Q: What surface does this antibody Fv cover on its target, a DUF6074 family protein from Bradyrhizobium?

The target: MAEVLPFPIARRRDFIRKQATHAARMNPDAAVRYVERQLLAQRDAMRRRGIAESLINRELHGMTAAMYAEFLQARSVMGGA

The starting binder: VH: QVQLVQSGAEVKKPGASVKVSCKASGYFFGFHLLSWVRQAPGQGLEWMGVIFPGIYTKYAQKLQGRVTMTTDTSTSTAYMELRSLRSDDTAVYYCARQIADYFIVWGQGTTVTVSS VL: DIQMTQSPSSLSASVGDRVTITCRASEDIDDYLSWYQQKPGKAPKLLIYAADKLETGVPSRFSGSGSGTDFTLTISSLQPEDFATYYCQQSDDGYTFGQGTKLEIK

The two are predicted to dock like this:
Amino acid sequence: MAEVLPFPIARRRDFIRKQATHAARMNPDAAVRYVERQLLAQRDAMRRRGIAESLINRELHGMTAAMYAEFLQARSVMGGA
Amino acid sequence: QVQLVQSGAEVKKPGASVKVSCKASGYFFGFHLLSWVRQAPGQGLEWMGVIFPGIYTKYAQKLQGRVTMTTDTSTSTAYMELRSLRSDDTAVYYCARQIADYFIVWGQGTTVTVSS
Amino acid sequence: DIQMTQSPSSLSASVGDRVTITCRASEDIDDYLSWYQQKPGKAPKLLIYAADKLETGVPSRFSGSGSGTDFTLTISSLQPEDFATYYCQQSDDGYTFGQGTKLEIK
Repeated sequence: MAEVLPFPIARRRDFIRKQATHAARMNPDAAVRYVERQLLAQRDAMRRRGIAESLINRELHGMTAAMYAEFLQARSVMGGA
Repeated sequence: QVQLVQSGAEVKKPGASVKVSCKASGYFFGFHLLSWVRQAPGQGLEWMGVIFPGIYTKYAQKLQGRVTMTTDTSTSTAYMELRSLRSDDTAVYYCARQIADYFIVWGQGTTVTVSS
Repeated sequence: DIQMTQSPSSLSASVGDRVTITCRASEDIDDYLSWYQQKPGKAPKLLIYAADKLETGVPSRFSGSGSGTDFTLTISSLQPEDFATYYCQQSDDGYTFGQGTKLEIK
């Protein structure tokens, strides 16, 4: 089984921050739908790269957690205003 | 790897409340959408609502005012409480974890019977 | 609310048959449609997402097609384990299931 190289961390982090900041400006329904679509696109991209399902699940979990953390931080800054 | 284990069957009288639990394992609880879906005997699937822990909840309009969905992140457990029970609330109640727009992992179901 | 209408409500078929089940949305839902299989006494199982994408572990005899308002689930060669009830679900605005299609052995 060939091991797939990890996604560049810097590109992944910038992507997550951009999406979380965008979602933080939306109402909760719209924000969740937006995030759902981004996560699906990422899962499908990883499947096309041949990444094993267990690694895909682990990566999606990490992306969701990171996006939630950035989302809350972005809303906290806006809420303080 | 991801598993959802629900609480046991309940028998209730009309007017009572029921609270069904759904314990998650195999993923970090609190960062994923979780929906509740019910199925009356011999009937189809009916979506009840969704919770994104710490962010929001949304309920099916028909159930608005009678249902509450909550989570306890310390125990990785979600709860669905349905109040003012009627006989037509008799159903199997499922919790389901979502990725994106679809339900990838389902609990085993909890039978709730409402009878006088 | 978006209503989902499945057709037929039930059908009988033989092992080896090609089976087609349709689902119609009351308004355009793009490709925000999924298909589920449910056997008696069991929770539903995801088969198809985004109208035409096969979920991991689902046999290749299952396929989905359509966009907009008209969608189809096809089983190319029916197997004994495929006798079940099938549901479509829209996820464009909320989550609405079709009424189900019961597939029985002839």

A: It covers a helical surface where leucines and other nonpolar side chains lie among arginines and acidic residues. All structures and binding changes here are computational predictions, unconfirmed by measurement. Binder residues are marked VH or VL and numbered sequentially along each chain, without an antibody numbering scheme.

Q: VH Pro53, in CDR-H2, grazes target Tyr68. Would Pro53Met strengthen the predicted grip?

A: No, predicted binding stays roughly where it was. The methionine only brushes target Leu72, which probably buries too little surface to matter, although VL Asp92 gains a salt bridge to target Arg33. The starting design remains the running best.

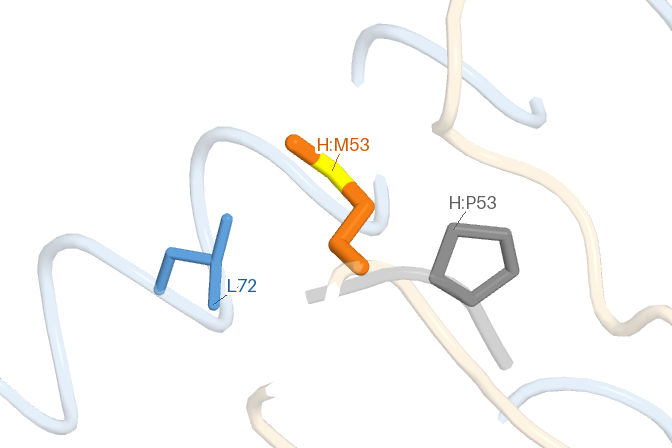
VH Pro53Met near target Leu72, with the old side chain gray, the new one orange and target residues blue. Dashes in these pictures mark polar contacts in a single prediction; a bond that most other predictions lack is treated as absent in the text.

Q: VH Leu33, in CDR-H1, rests against target Val32, while VL Asp93, in CDR-L3, has no lasting contact. Is the mutant VH Leu33Phe/VL Asp93Glu predicted to be tighter or looser than the running best?

A: Looser, in the prediction, so it is dropped. It has no reliable modelled pose. The larger ring may crowd the target helix, but the two edits cannot be separated.

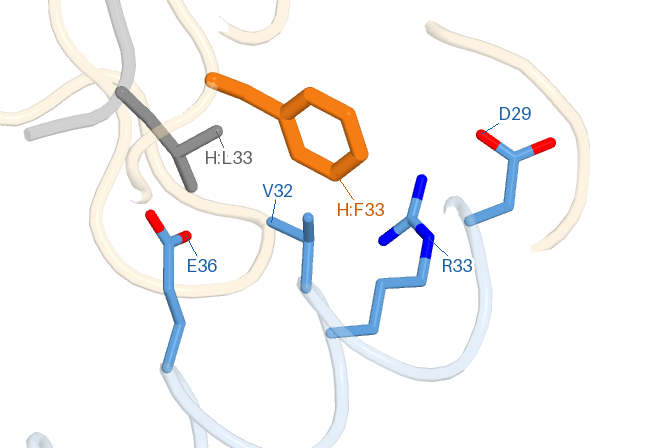
VH Leu33Phe with target Asp29, Val32, Arg33 and Glu36.

Q: VH Tyr27, in CDR-H1, skims target His61, and VL Ser91, in CDR-L3, has a backbone hydrogen bond with target Arg33. True or false: VH Tyr27His/VL Ser91Met would boost predicted affinity.

A: False; computed affinity stays level. Both contacts persist, plausibly because neither depends much on the binder's side chain. VH Phe29 gains contact with target Leu39 and Leu40, and VH Gly30 a backbone hydrogen bond to target Thr64, without net benefit. Neither edit is kept.

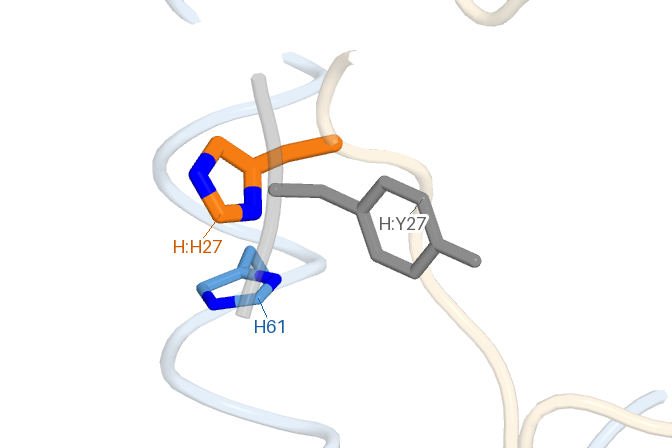
VH Tyr27His beside target His61.

Q: VH Phe28, in CDR-H1, makes a backbone hydrogen bond with target His61. Were the binder to carry Phe28His, how would it fare?

A: It is predicted to be on par with the running best, which stands. The histidine meets target His61 only lightly, and VH Phe31 leaves target Thr64, suggesting that these contacts contribute little.

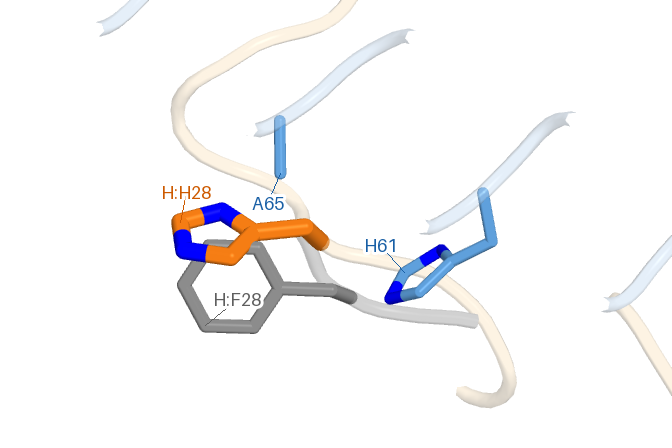
VH Phe28His with target His61 and Ala65.

Q: Would a much smaller residue at that same spot by target His61, VH Phe28Ser, strengthen the modelled grip?

A: No, modelled binding is about the same, and the phenylalanine stays. Serine makes no consistent contact with the target, so the aromatic ring appears dispensable here.

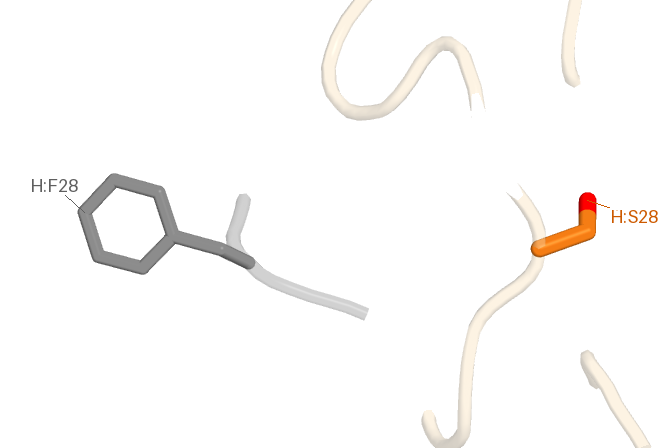
VH Phe28Ser, with the old binder laid onto the new pose.

Q: VH Tyr56, in CDR-H2, lies against target Pro28 and Asp29. Is the Tyr56Phe mutant expected to bind more tightly or more loosely?

A: Neither; predicted affinity matches the running best, which is retained. Without its hydroxyl, the ring sits on target Val32, while VH Phe31 loses target Thor64. This looks like an even exchange of contacts.

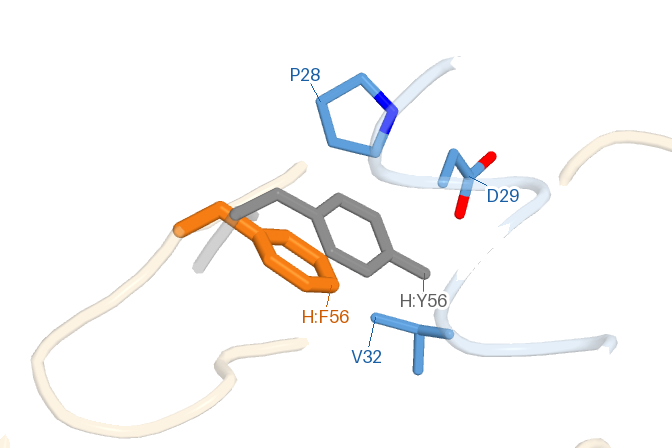
VH Tyr56Phe with target Pro28, Asp29 and Val32.

Q: VL Tyr95, in CDR-L3, has no stable contact with the target. True or false: Tyr95Asn would raise computed affinity.

A: False; computed affinity holds level, and the edit is left out. Asparagine finds no regular partner either, which probably explains the tolerance. Elsewhere, VH Leu33 gains a backbone hydrogen bond to target Glu36, and VH Ile55 reaches target Pro28.

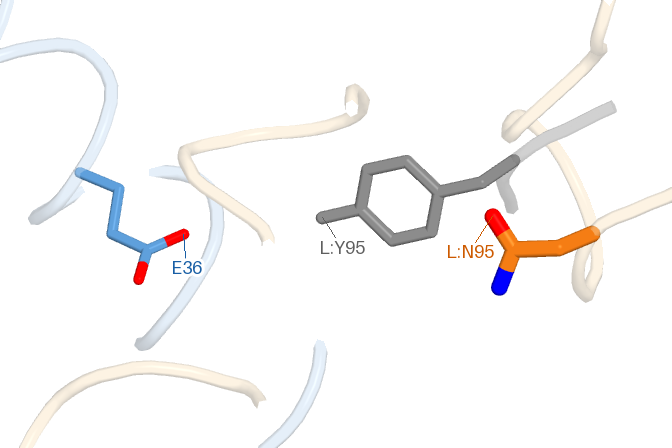
VL Tyr95Asn near target Glu36.

Q: VH His32, in CDR-H1, leans on target Thr64. If it changed along with that noncontacting tyrosine, as VH His32Asp/VL Tyr95Asn, how would the binder fare?

A: Likely worse than the running best, by the prediction, and the pair is discarded. No dependable pose emerges. Since VL Tyr95Asn alone is neutral, VH His32Asp is the likelier cause, perhaps because it puts a short, charged group where a ring meets the target.

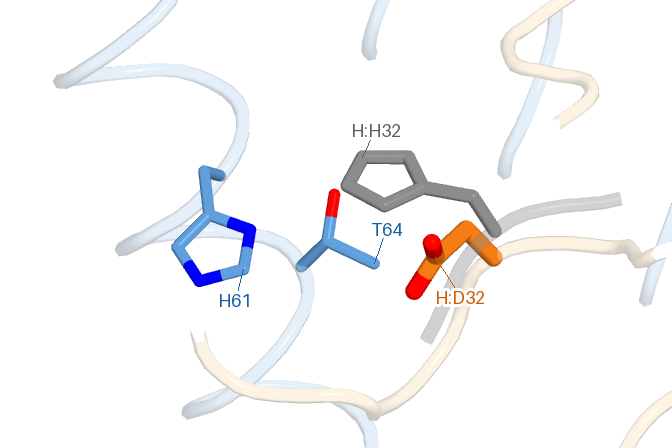
VH His32Asp with target His61 and Thr64.

Q: VH Tyr102, in CDR-H3, presses against target Leu40. Would Tyr102Phe strengthen the predicted hold?

A: Yes, it strengthens predicted binding, and this mutant becomes the running best. The ring stays on target Leu40, and removing the hydroxyl may spare the cost of burying a polar group beside a leucine. VL Tyr49 adds packing against target Asp44. The gain comes despite VH Phe31, VH Phe52 and VL Ser91 losing contacts with target Thr64, Val32 and Arg33, respectively.

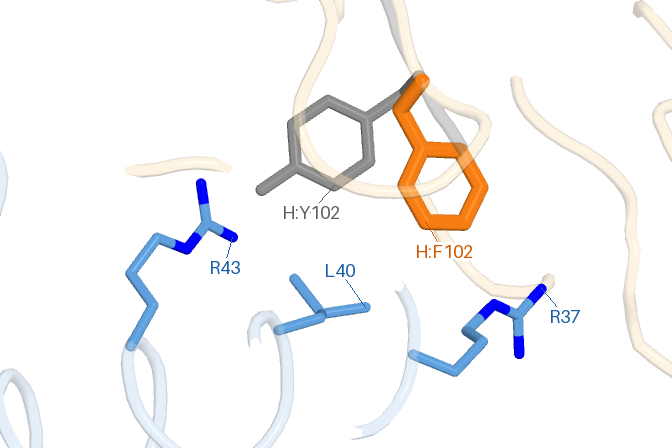
VH Tyr102Phe with target Arg37, Leu40 and Arg43.

Q: VL Tyr32, in CDR-L1, lies along target Arg37. Framework residue VL Tyr49 touches target Leu40 and Asp44, and hydrogen-bonds to target Arg43 and Asp44. Is VL Tyr32Arg/Tyr49Glu modelled as tighter or looser?

A: Neither; modelled affinity matches the running best, so both tyrosines stay. The new side chains lack steady partners and the binder shifts. VH Phe28 settles against target Thr64, Ala65 and Tyr68, while VH Leu33, Phe52 and Tyr56 lose contacts. The new packing may offset the losses.

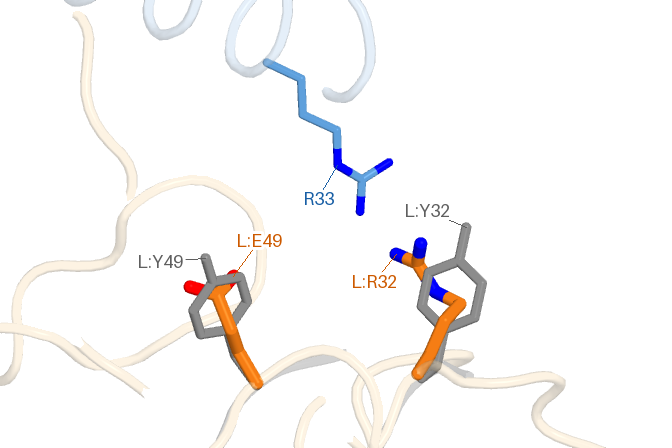
VL Tyr32Arg/Tyr49Glu with target Arg33, the old binder laid onto the new pose.

Q: VH Leu34, in CDR-H1, makes no persistent target contact, and VH Ile99, in CDR-H3, rests on target Arg43. True or false: VH Leu34Ile/Ile99Leu would boost predicted affinity.

A: True, predicted affinity goes up, and both edits join the running best. VH Ile34 still has no steady contact, but VH Leu99 reaches target Leu40 and Leu60 as well as Arg43. Leucine branches farther from the backbone and may fit this nonpolar patch better, though an indirect effect of VH Ile34 remains possible. VL Ser91 regains its bond to target Arg33, while VH Lys58 loses its salt bridge to target Asp29.

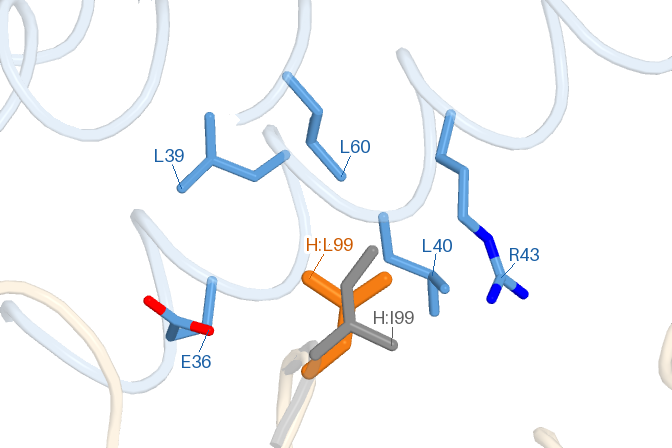
VH Ile99Leu with target Glu36, Leu39, Leu40, Arg43 and Leu60.

Q: VH Phe102 now sits against target Arg37 and Leu40, and VL Ser91 has its backbone bond to target Arg33. How would a binder carrying VH Phe102Gly/VL Ser91Gln fare?

A: It is predicted to do far worse, and is rejected. Glutamine keeps the backbone bond, but glycine loses the ring's contacts. The pose moves, bringing VH Phe28 onto target Thr64, Ala65 and Tyr68 and costing VH Phe31, Leu33 and Phe52 contacts. Removing the ring from target Leu40 is a plausible cause, although the glutamine may contribute.

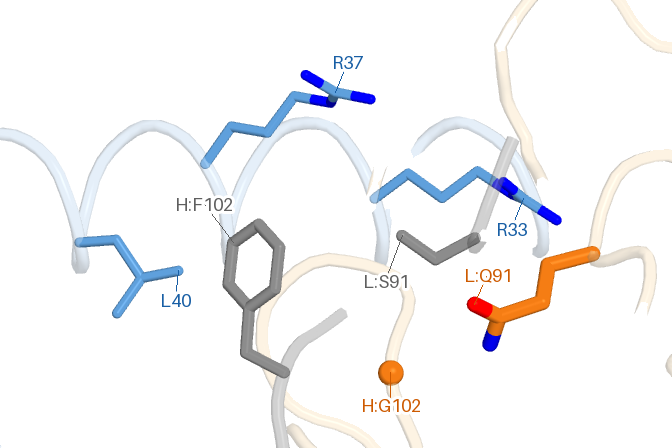
VH Phe102Gly/VL Ser91Gln with target Arg33, Arg37 and Leu40.

Q: In the running best, VH Tyr56 lies on target Val32. Would Tyr56Phe strengthen the computed grip in this setting?

A: No, computed binding hardly changes, and tyrosine is retained. The binder shifts, placing the ring on target Pro28 and Asp29. Gains, including VH Phe29 against target Leu40 and Leu60, seem to balance losses at VH Phe31, Leu33 and Leu99.

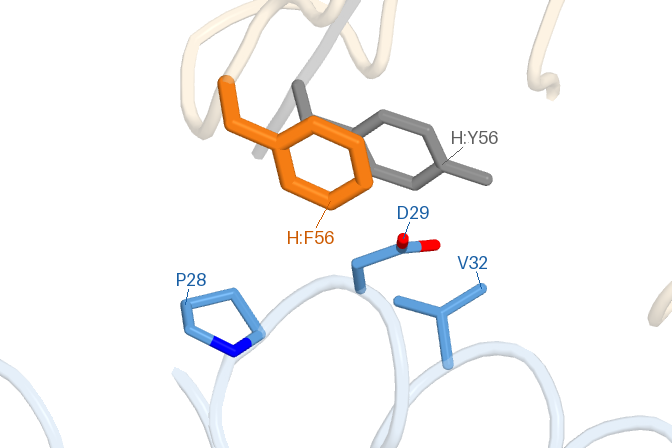
VH Tyr56Phe beside target Pro28, Asp29 and Val32.

Q: VH Phe52, in CDR-H2, contacts target Tyr68. Relative to the running best, is Phe52Gln predicted to be tighter or looser?

A: Tighter, in the prediction, so it is carried forward. Glutamine still lies against target Tyr68. VH His32 gains target His61, VH Tyr56 gains target Asp29, and VH Asp101 forms a salt bridge with target Arg33 as VL Asp92 releases it. VH Phe102 leaves target Arg37. A slimmer, flexible side chain may let the surrounding loops settle better.

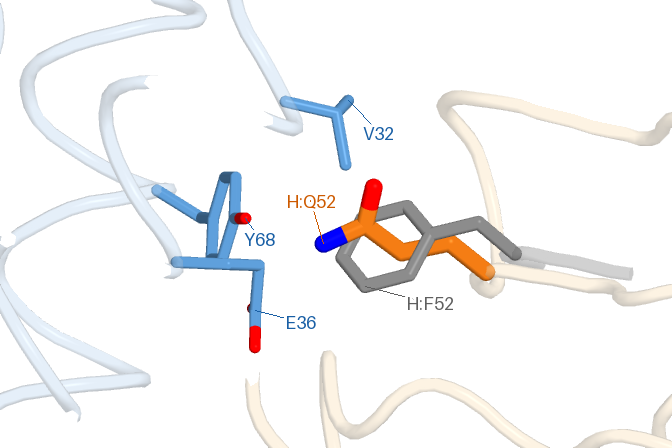
VH Phe52Gln with target Val32, Glu36 and Tyr68.

Q: VH Arg97, in CDR-H3, only just reaches target Leu60. True or false: Arg97Tyr would increase expected affinity.

A: False; expected affinity goes down, and arginine stays. Tyrosine has no lasting target contact, VH Phe28 loses its backbone bond to target His61, and VH Asp101 its salt bridge to target Arg33. The arginine may help shape the loops from the base of CDR-H3.

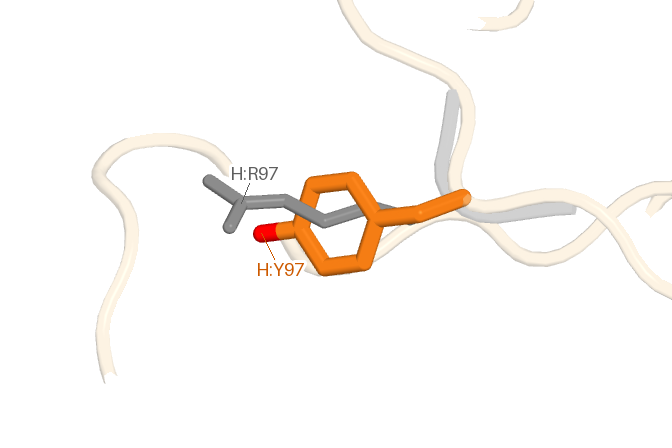
VH Arg97Tyr, with the old binder laid onto the new pose.

Q: VH Ala100, in CDR-H3, nestles against target Glu36 and Leu40, with a backbone hydrogen bond to that glutamate. Were the binder to carry Ala100Arg, how would it do?

A: Far worse than the running best, the prediction says, so it is set aside. There is no trustworthy pose to inspect. Arginine could in principle pair with target Glu36, but it is probably too bulky here, and nearby target Arg37 may repel it.

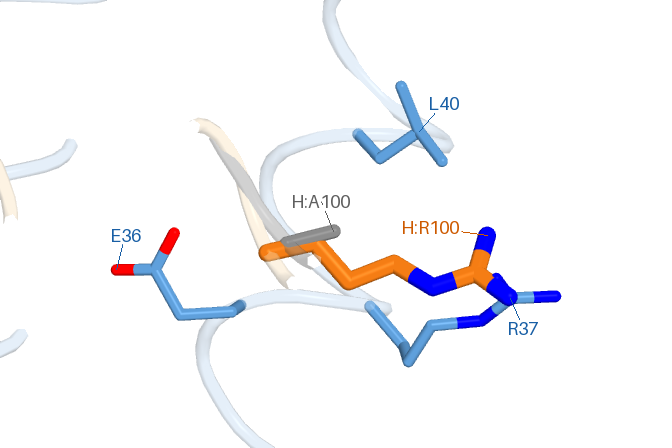
VH Ala100Arg laid onto the earlier design's pose, with target Glu36, Arg37 and Leu40.

Q: VH Leu99 now touches target Leu39, Leu40 and Arg43, while VL Thr56, in CDR-L2, meets target Arg47 and Glu53. Would VH Leu99Ile/VL Thr56Gln strengthen the predicted grip?

A: No, the predicted grip weakens, and neither edit is kept. Isoleucine retains only target Arg43, and glutamine only target Glu53. Target Arg33 trades VH Asp101 and VL Ser91 for VL Asp92. This fits a preference for leucine at VH position 99, but again a second edit prevents firm attribution.

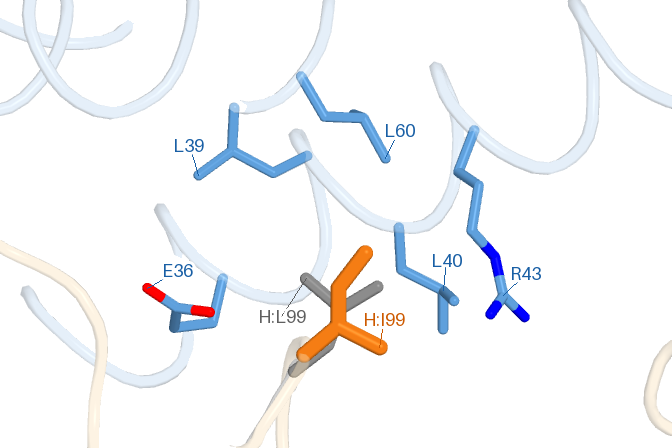
VH Leu99Ile with target Glu36, Leu39, Leu40, Arg43 and Leu60.

Q: Which design is best overall?

A: The one carrying VH Leu34Ile/Phe52Gln/Ile99Leu/Tyr102Phe, with VL unchanged. It is predicted to bind far better than the start, with moderate confidence in the modelled interface.

Its sequence: VH: QVQLVQSGAEVKKPGASVKVSCKASGYFFGFHLISWVRQAPGQGLEWMGVIQPGIYTKYAQKLQGRVTMTTDTSTSTAYMELRSLRSDDTAVYYCARQLADFFIVWGQGTTVTVSS VL: DIQMTQSPSSLSASVGDRVTITCRASEDIDDYLSWYQQKPGKAPKLLIYAADKLETGVPSRFSGSGSGTDFTLTISSLQPEDFATYYCQQSDDGYTFGQGTKLEIK

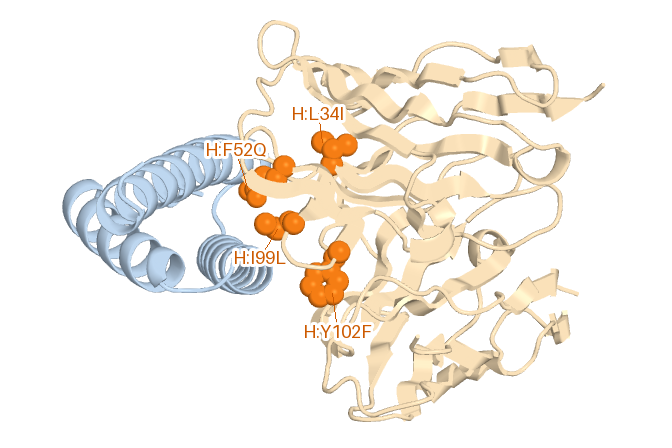
The final complex, with the target pale blue, the binder pale orange and side chains that differ from the start as orange spheres.

Q: What does this target want from a binder?

A: The predictions favor a closely fitted, nonpolar CDR-H3 around target Leu40: leucine at VH 99, a small alanine at VH 100, and phenylalanine over tyrosine at VH 102. Against target Tyr68, they favor glutamine over phenylalanine at VH 52, while nonpolar VH Phe31 and Ile55 cover target Tyr68 and Leu72.

Acidic partners meet the surrounding arginines: VH Asp101 pairs with target Arg33 and Arg37, and VL Glu55 with target Arg43 and Arg47. VH positions 28, 53 and 56 and VL position 95 tolerate the replacements tried without benefit.

The predictions argue against arginine at VH 100 and tyrosine at VH 97. From paired edits, and so less firmly, they also disfavor aspartate at VH 32, phenylalanine at VH 33 and stripping the ring from VH 102.